The target was the bacterial 50S ribosomal protein L17.

Target sequence: MKHRNGNKKLNLPTDQRLALIKQLVRNLVSNKSIKTTSARAKQASQFAEKLITIAKNDTVVNRRHAFKLINNKEFVKLLFNIASSYKERDGGYTRIIKCGLRKGDSAEMSMLELV

Starting antibody Fv, with VH and VL each numbered sequentially: VH: QVQLVESGGGVVQPGRSLRLSCAASGFTFNDYGMHWVRQTPDRGLEWVAIIGFFDLFDFYADSVKGRFTISRDNYKNTLYLQMNSLRAEDTAVYFCARELGPFSSEPALAYWGQGTLVTVSS VL: DIQMTQSPSTLSASVGDRVTITCRASQSISDYLAWYQQKPGKAPKLLIYKASTLHTGVPSRFSGSGSGTEFTLTISGLQPDDFVTYYCLQTYDSGTFGQGTKVEIK

A model of the two together, with the target as the first chain:
Amino acid sequence: MKHRNGNKKLNLPTDQRLALIKQLVRNLVSNKSIKTTSARAKQASQFAEKLITIAKNDTVVNRRHAFKLINNKEFVKLLFNIASSYKERDGGYTRIIKCGLRKGDSAEMSMLELV
Amino acid sequence: QVQLVESGGGVVQPGRSLRLSCAASGFTFNDYGMHWVRQTPDRGLEWVAIIGFFDLFDFYADSVKGRFTISRDNYKNTLYLQMNSLRAEDTAVYFCARELGPFSSEPALAYWGQGTLVTVSS
Amino acid sequence: DIQMTQSPSTLSASVGDRVTITCRASQSISDYLAWYQQKPGKAPKLLIYKASTLHTGVPSRFSGSGSGTEFTLTISGLQPDDFVTYYCLQTYDSGTFGQGTKVEIK
């Protein structure tokens, strides 16, 4: 079974793409899993791993950095609350599980989960 | 016009508690990081605590960690420092200060109150 | 904790002199360094932030330089009101003041 290329881009203007990925990661951190297209899951996984790497050590510098990236106070608070459990882990905070095709448009779907 | 006015200083015995207040006006209070800084003639300025913009975080100097708590009431535009288990070495003038820029865009302390004296002695 | 070492502790000078005050950080703080002036009985006054940016209303005889671990405040042409105490503050992580430099009239 072929795996999707990690370089696949979302077909949206840049600011809309960033906003979508931020919302997907917020939902991931809130619910520990989300179902989305495989392309979106890959992009969201990359951003989630970056944010958790920053947030697993709770310092003033890291709080400022996270806020610059996500510009949302409730999301920053949530991120730092969940990221503390990854303090001893070096990456691999998420996984992607393929879920088959969406019926209407045959989009490849995946479950993105916090490990 | 940014104004910061500290209050609540006084003389207390060691082991007792005191709460300092800092009334703020002239800016959107929640958008700025706020700090407590203390000063003695022999040790100079010592940073004590920060509460981040939007109350995102708080951090303390090692000398006060576990004894002092920074907080604020964004409805009343008032910053607090709860000081528990006071020691003689906590005797100082206490200032509140605001960061220059909102959202930690510039963390230098640009606006200061005039200070309130805390004396911890038997 | 980031340690800030400020020197000298006391400096004697005359009106019109050029003086330099130094701060060293125990680790790199990039350019997150501020300089303060404090007159007796008053709150500190921000002179310089981001190592070299002059705060609004501060006279141009004050200047700052440095990055990383070594920083300087220079006062070119001391005025009578400049014979007071100066502090550096790192703002990279939380905050740490230097111990201060008292500038005294010779």

All structures and effects on binding described here were computational predictions rather than measurements.

## Trial 1: VH 53 and 104

As a result of VH F53→L and VH S104→W, predicted affinity fell relative to the starting design, which remained the incumbent. VH F53, in CDR-H2, had packed against target F67, while VH S104, in CDR-H3, had lain against target R64 and hydrogen-bonded to it. The variant could not be placed reliably on the target. Leucine gave up an aromatic face and tryptophan replaced a small hydroxyl side chain with a bulky ring, so either could have been responsible.

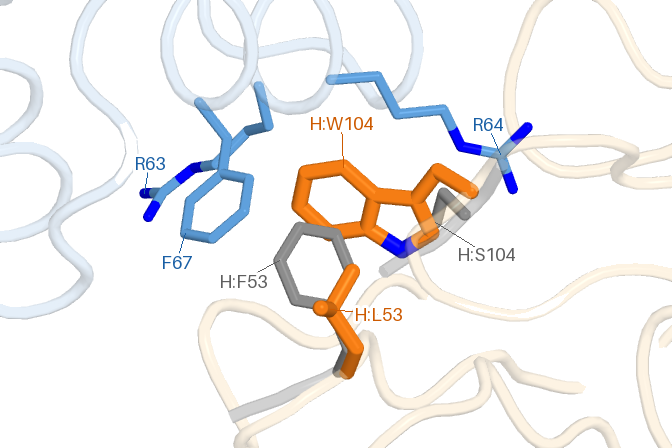
VH S104→W and F53→L near target R63, R64 and F67, with old side chains in gray, new ones in orange and target residues in blue. Here and below, any dashes link polar atoms that lie close in one sampled model; a bond that most other predictions lack is treated as absent in the text.

## Trial 2: VH 56 and VL 91

The pairing of VH L56→F with VL T91→I left predicted binding about the same, and the incumbent was kept. VH L56 had packed against target F67, K73, V76 and K77, with a backbone hydrogen bond to target R63. VL T91, in CDR-L3, had made a backbone hydrogen bond to target R64. Both replacements added hydrophobic bulk, but the resulting pose was too uncertain to show whether they were individually neutral or offset each other.

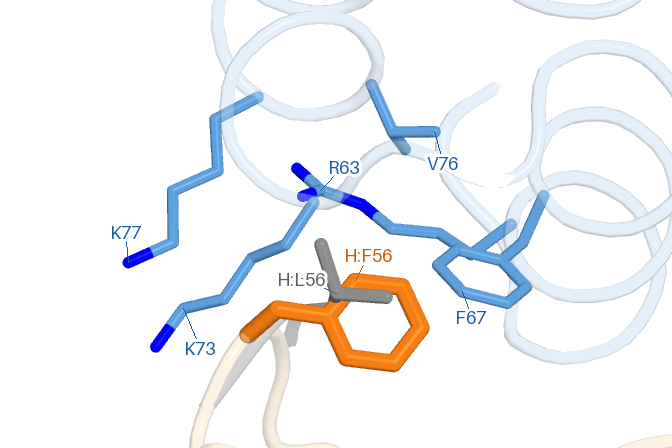
VH L56→F beside target R63, F67, K73, V76 and K77.

## Trial 3: VH 54

The VH F54→L variant was predicted to bind better and became the incumbent. Leucine preserved the packing against target F67 and K73 and added a backbone hydrogen bond to the latter. Contacts around target R64 also changed: VL Y32 gained a hydrogen bond to it, whereas the VH E99 salt bridge, the VH S104 hydrogen bond and the VH P107 packing disappeared. This lone mutation suggested that a smaller aliphatic side chain seated CDR-H2 more comfortably, enough to outweigh those losses.

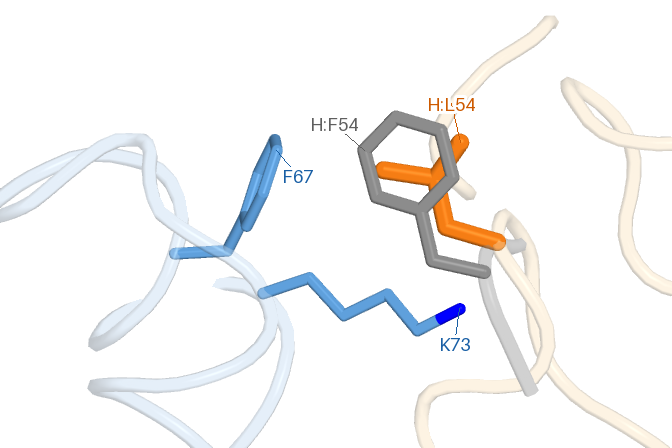
VH F54→L beside target F67 and K73.

## Trial 4: VH 59 and 105

With VH F59→L and VH S105→G, predicted affinity dropped sharply, and both were discarded. VH F59 had covered target D58 and T59, in a loop, and V60, in the adjoining helix. VH S105 had made a backbone hydrogen bond to target R64. No dependable pose emerged. Leucine may have been too small to span the patch under the ring, or glycine may have made CDR-H3 too flexible.

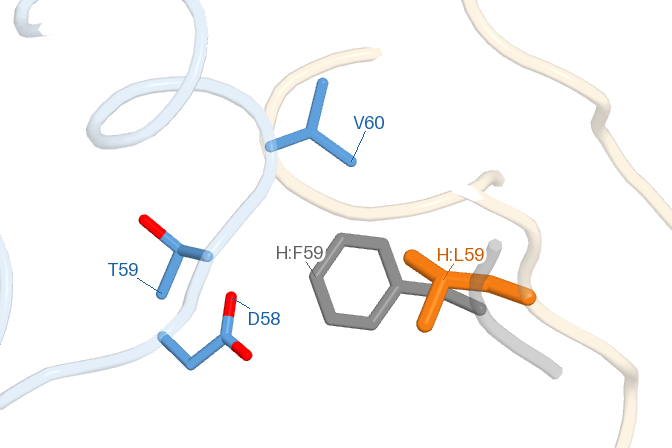
VH F59→L beside target D58, T59 and V60.

## Trial 5: VH 53

On its own, VH F53→Y greatly worsened predicted binding, and the incumbent stood. The phenylalanine had rested on target F67, but the tyrosine variant had no trustworthy placement. Since the mutation added only a hydroxyl, that group may have lacked room or a hydrogen-bonding partner in this version of the interface.

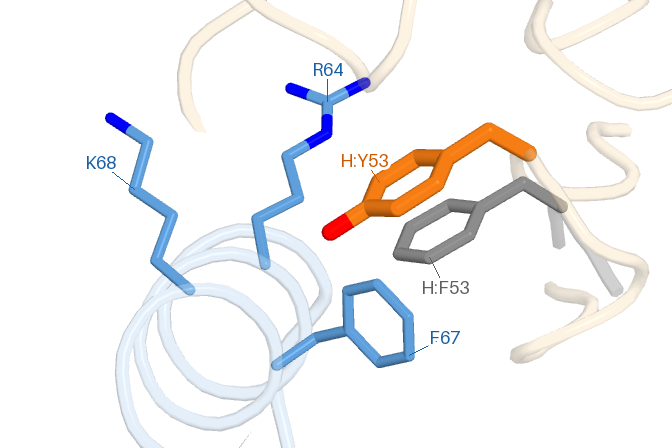
VH F53→Y near target R64, F67 and K68.

## Trial 6: VH 105 and VL 93

The variant carrying VH S105→E and VL D93→S was judged beneficial to predicted binding and replaced the incumbent. At VH 105, a backbone hydrogen bond to target R64 gave way to a salt bridge, a natural pairing of carboxylate and arginine. VL S93 still packed against target T59 and added a hydrogen bond between its backbone and that of target V60. Removing the aspartate may also have eased repulsion from target D58. Meanwhile, VH F103 gained a backbone hydrogen bond to target R64, and VL Y32 lost its bond to that residue. Either mutation could have supplied the improvement.

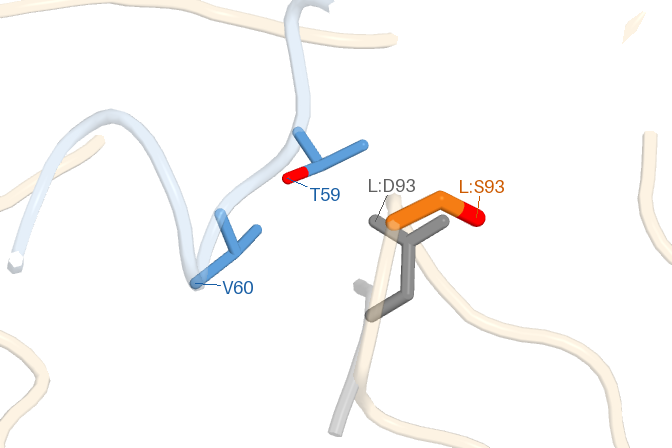
VL D93→S beside target T59 and V60.

## Trial 7: VH 55 and 105, VL 93

Combining VH D55→Y, VH E105→K and VL S93→N caused a large loss of predicted affinity, and none was retained. VH D55 had only grazed target K73 and K77, VH E105 had paired with target R64, and VL S93 had contacted target T59 and V60. The new pose was unreliable. Placing lysine opposite arginine was the most obvious liability, although the bulky tyrosine or the asparagine could also have contributed.

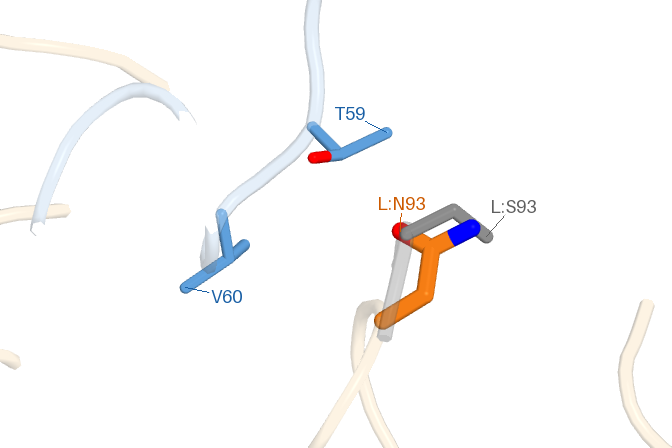
VL S93→N beside target T59 and V60.

## Trial 8: VH 55 and 56, VL 91

Together, VH D55→G, VH L56→G and VL T91→I improved predicted binding, giving a new incumbent. VH 55 remained at the margin, near target K73. VH 56 lost its packing and its backbone hydrogen bond to target R63, and now only brushed target F67, K73 and V76. At VL 91, glancing contacts with target V60 and V61 became firm packing on V60, a good hydrophobic match for isoleucine.

The surrounding interface rearranged. VH F57 moved its packing from target V60 to R64, and VH S104 and P107 recovered their contacts with that arginine. The backbone hydrogen bonds from VH L54 to target K73 and from VH F103 to target R64 were lost. The two glycines may have let CDR-H2 settle differently, but their contribution could not be separated from that of the isoleucine.

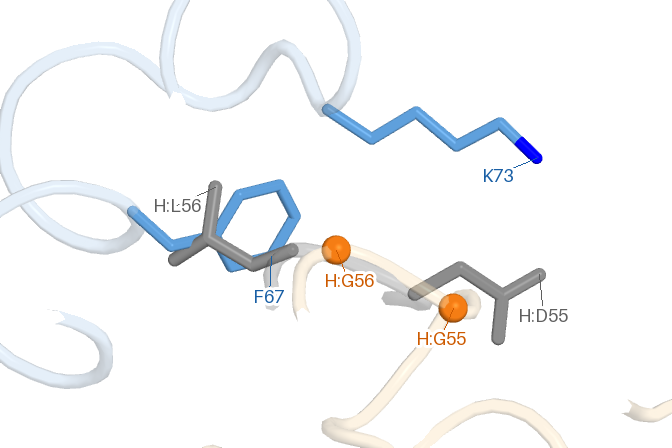
VH L56→G and D55→G near target F67 and K73, with the old binder laid onto the new pose.

## Trial 9: VH 53 and VL 94

The VH F53→Y and VL S94→A variant came out ahead in predicted binding and became the incumbent. Tyrosine packed against target F67 as phenylalanine had, and VL 94 stayed at the fringe of target V60. Elsewhere, VH F59 gained packing on target R63 and VL Y92 on target T59, while VL S93 lost its backbone bond to target V60.

The same tyrosine had been strongly unfavorable in trial 5. The intervening mutations, perhaps the nearby glycines, may have made room for it, or VL A94 may have compensated for it. The local contacts did not settle the question.

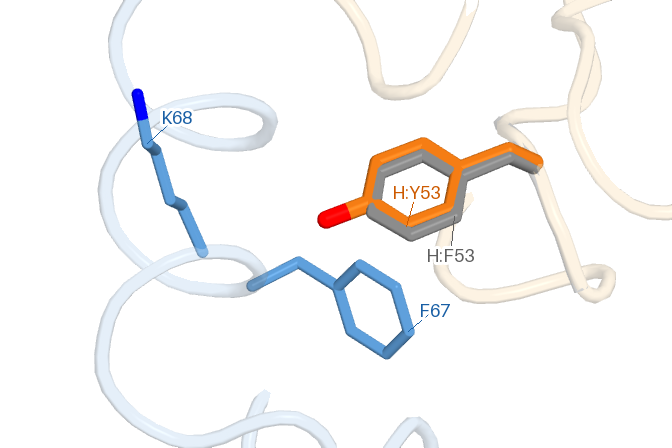
VH F53→Y beside target F67 and K68.

## Trial 10: VL 91 and 93

Following VL I91→T and VL S93→Y, predicted affinity declined steeply, so the incumbent was unchanged. Threonine only skimmed target V60 and V61, where isoleucine had packed on V60. VL Y93 kept the contact with target T59 and restored the backbone bond to target V60, but neighboring VL Y92 lost its packing on target T59. The extra hydrogen bond apparently could not make up for weaker hydrophobic contact or for crowding by a second tyrosine.

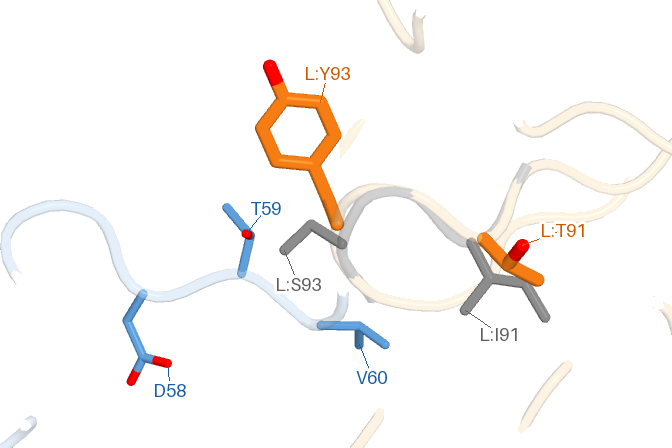
VL S93→Y and I91→T near target D58, T59 and V60.

## Trial 11: VH 50, 53 and 54

The set of VH I50→Q, Y53→M and L54→W made predicted binding much worse and was rejected. VH I50 had packed on target V60, and VH Y53 and L54 had both lain against target F67. The variant yielded no credible pose. Glutamine brought polarity to a nonpolar contact, methionine removed a ring, and tryptophan added bulk where reducing it had helped in trial 3. Any of these could have disrupted the fit.

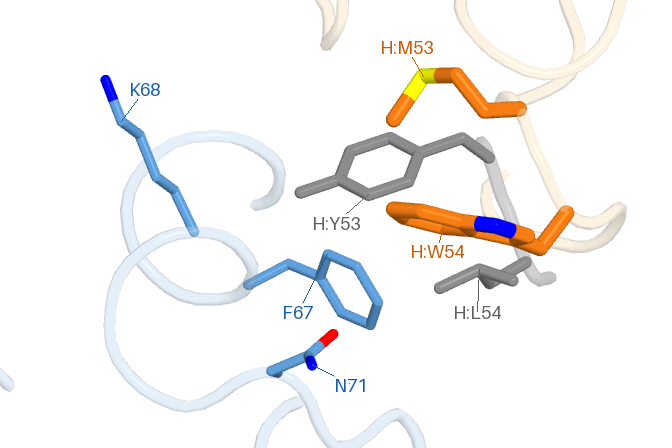
VH L54→W and Y53→M near target F67, K68 and N71.

## Trial 12: VH 53, 55 and 99

The variant with VH Y53→A, G55→R and E99→I was predicted to be strongly detrimental, and the incumbent held. Its placement was uncertain, so any explanation rested on the earlier contacts. Alanine removed the ring that had met target F67, and arginine introduced positive charge close to target K73. Isoleucine could not maintain the salt bridge to target R64, which VH E99 had by then regained.

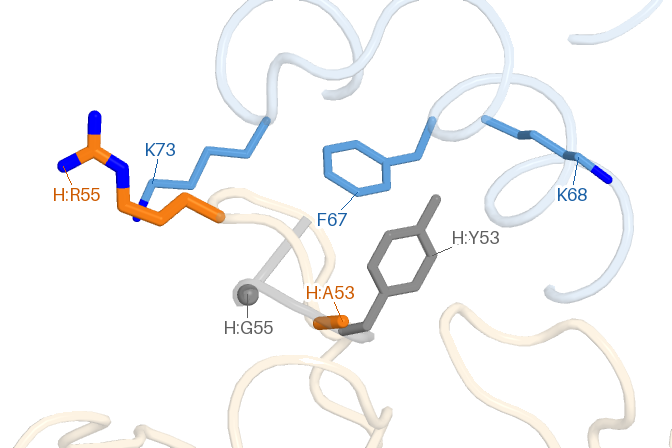
VH G55→R and Y53→A near target F67, K68 and K73, with the variant laid onto the earlier design's pose.

## Trial 13: VH 104, VL 91 and 93

As a result of VH S104→L, VL I91→T and VL S93→G, much predicted affinity was lost, and the mutations were dropped. VH L104 packed against target R64 and F67 but lacked serine's hydrogen bond to the arginine. VH F57 also gained packing on target F67. In VL, threonine again loosened the contact with target V60, and glycine only grazed target T59 and V60. Added packing by VH thus seemed insufficient to offset the lost hydrogen bond and the weaker hold of CDR-L3.

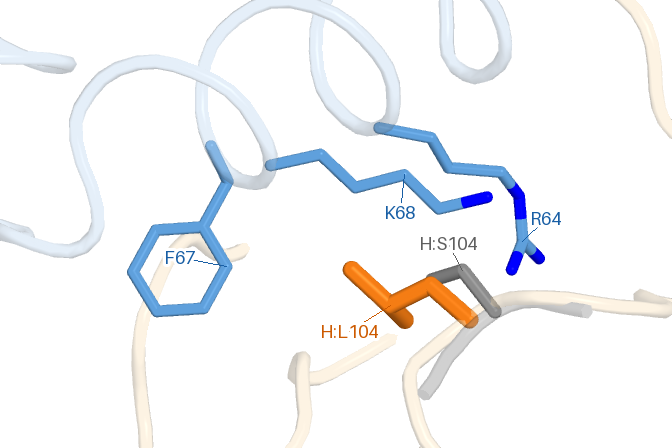
VH S104→L beside target R64, F67 and K68.

## Trial 14: VH 56

The single mutation VH G56→E markedly worsened predicted binding and was not adopted. Glutamate packed against target F67 and K73, which glycine had hardly reached, but formed no salt bridge. VH L54 regained its backbone bond to target K73 and VH F57 its packing on target V60, while VH P107 lost contact with target R64. These shifts partly reversed those of trial 8, suggesting that a side chain here pushed the loop toward its earlier arrangement. An unpaired charge beside an aromatic ring may have added to the cost.

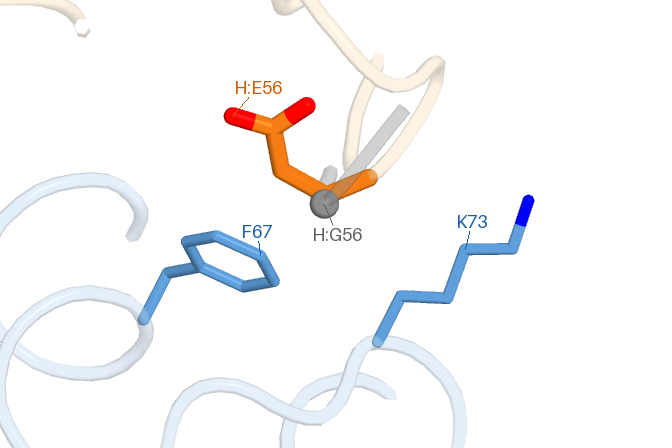
VH G56→E beside target F67 and K73.

## What the predictions favored

The best design was the incumbent from trial 9, which had a confidently modelled interface and was predicted to bind far better than the start. It carried VH F53→Y, F54→L, D55→G, L56→G and S105→E, with VL T91→I, D93→S and S94→A.

Final design: VH: QVQLVESGGGVVQPGRSLRLSCAASGFTFNDYGMHWVRQTPDRGLEWVAIIGYLGGFDFYADSVKGRFTISRDNYKNTLYLQMNSLRAEDTAVYFCARELGPFSEEPALAYWGQGTLVTVSS VL: DIQMTQSPSTLSASVGDRVTITCRASQSISDYLAWYQQKPGKAPKLLIYKASTLHTGVPSRFSGSGSGTEFTLTISGLQPDDFVTYYCLQIYSAGTFGQGTKVEIK

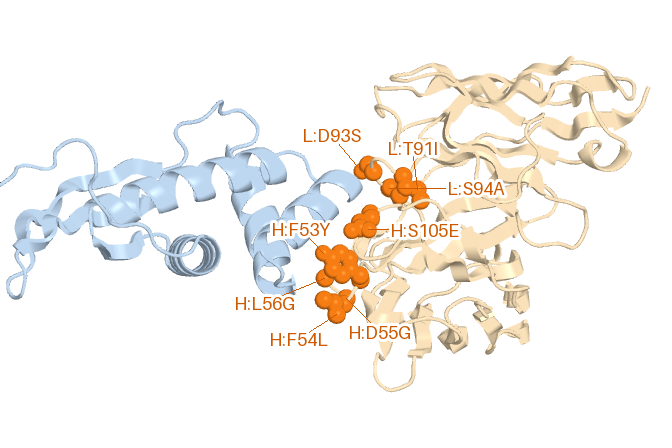
The whole final complex, with the target in pale blue, the binder in pale orange and side chains that differ from the start as orange spheres.

The predictions favored nonpolar cover for the target's D58–V61 stretch. VH I50, VH F59 and VL I91 packed on target V60, while VL Y92 packed on target T59 and V61 and made backbone hydrogen bonds to target V60 and V61. VL Y32 and a small serine at VL 93 completed this patch. Both reversions of VL I91 to threonine fared poorly, though neither was tested alone.

At target R64, the favored partners were acidic or small and polar: VH E99 supplied a salt bridge and VH S104 a hydrogen bond, with packing from VH F57 and P107. VH E105 arrived with an improvement, although its salt bridge was not evident in the final model. Target F67 was best served by an aromatic ring at VH 53, where tyrosine's suitability depended on context, and by leucine at VH 54, followed by glycines at VH 55 and 56.

The clearest change to avoid was glutamate at VH 56. Evidence from combined mutations also argued against bulk at VH 54, 55 and 104, positive charge near target R64 or K73, and smaller or more polar side chains over target V60. Additional contacts alone did not ensure better predicted binding.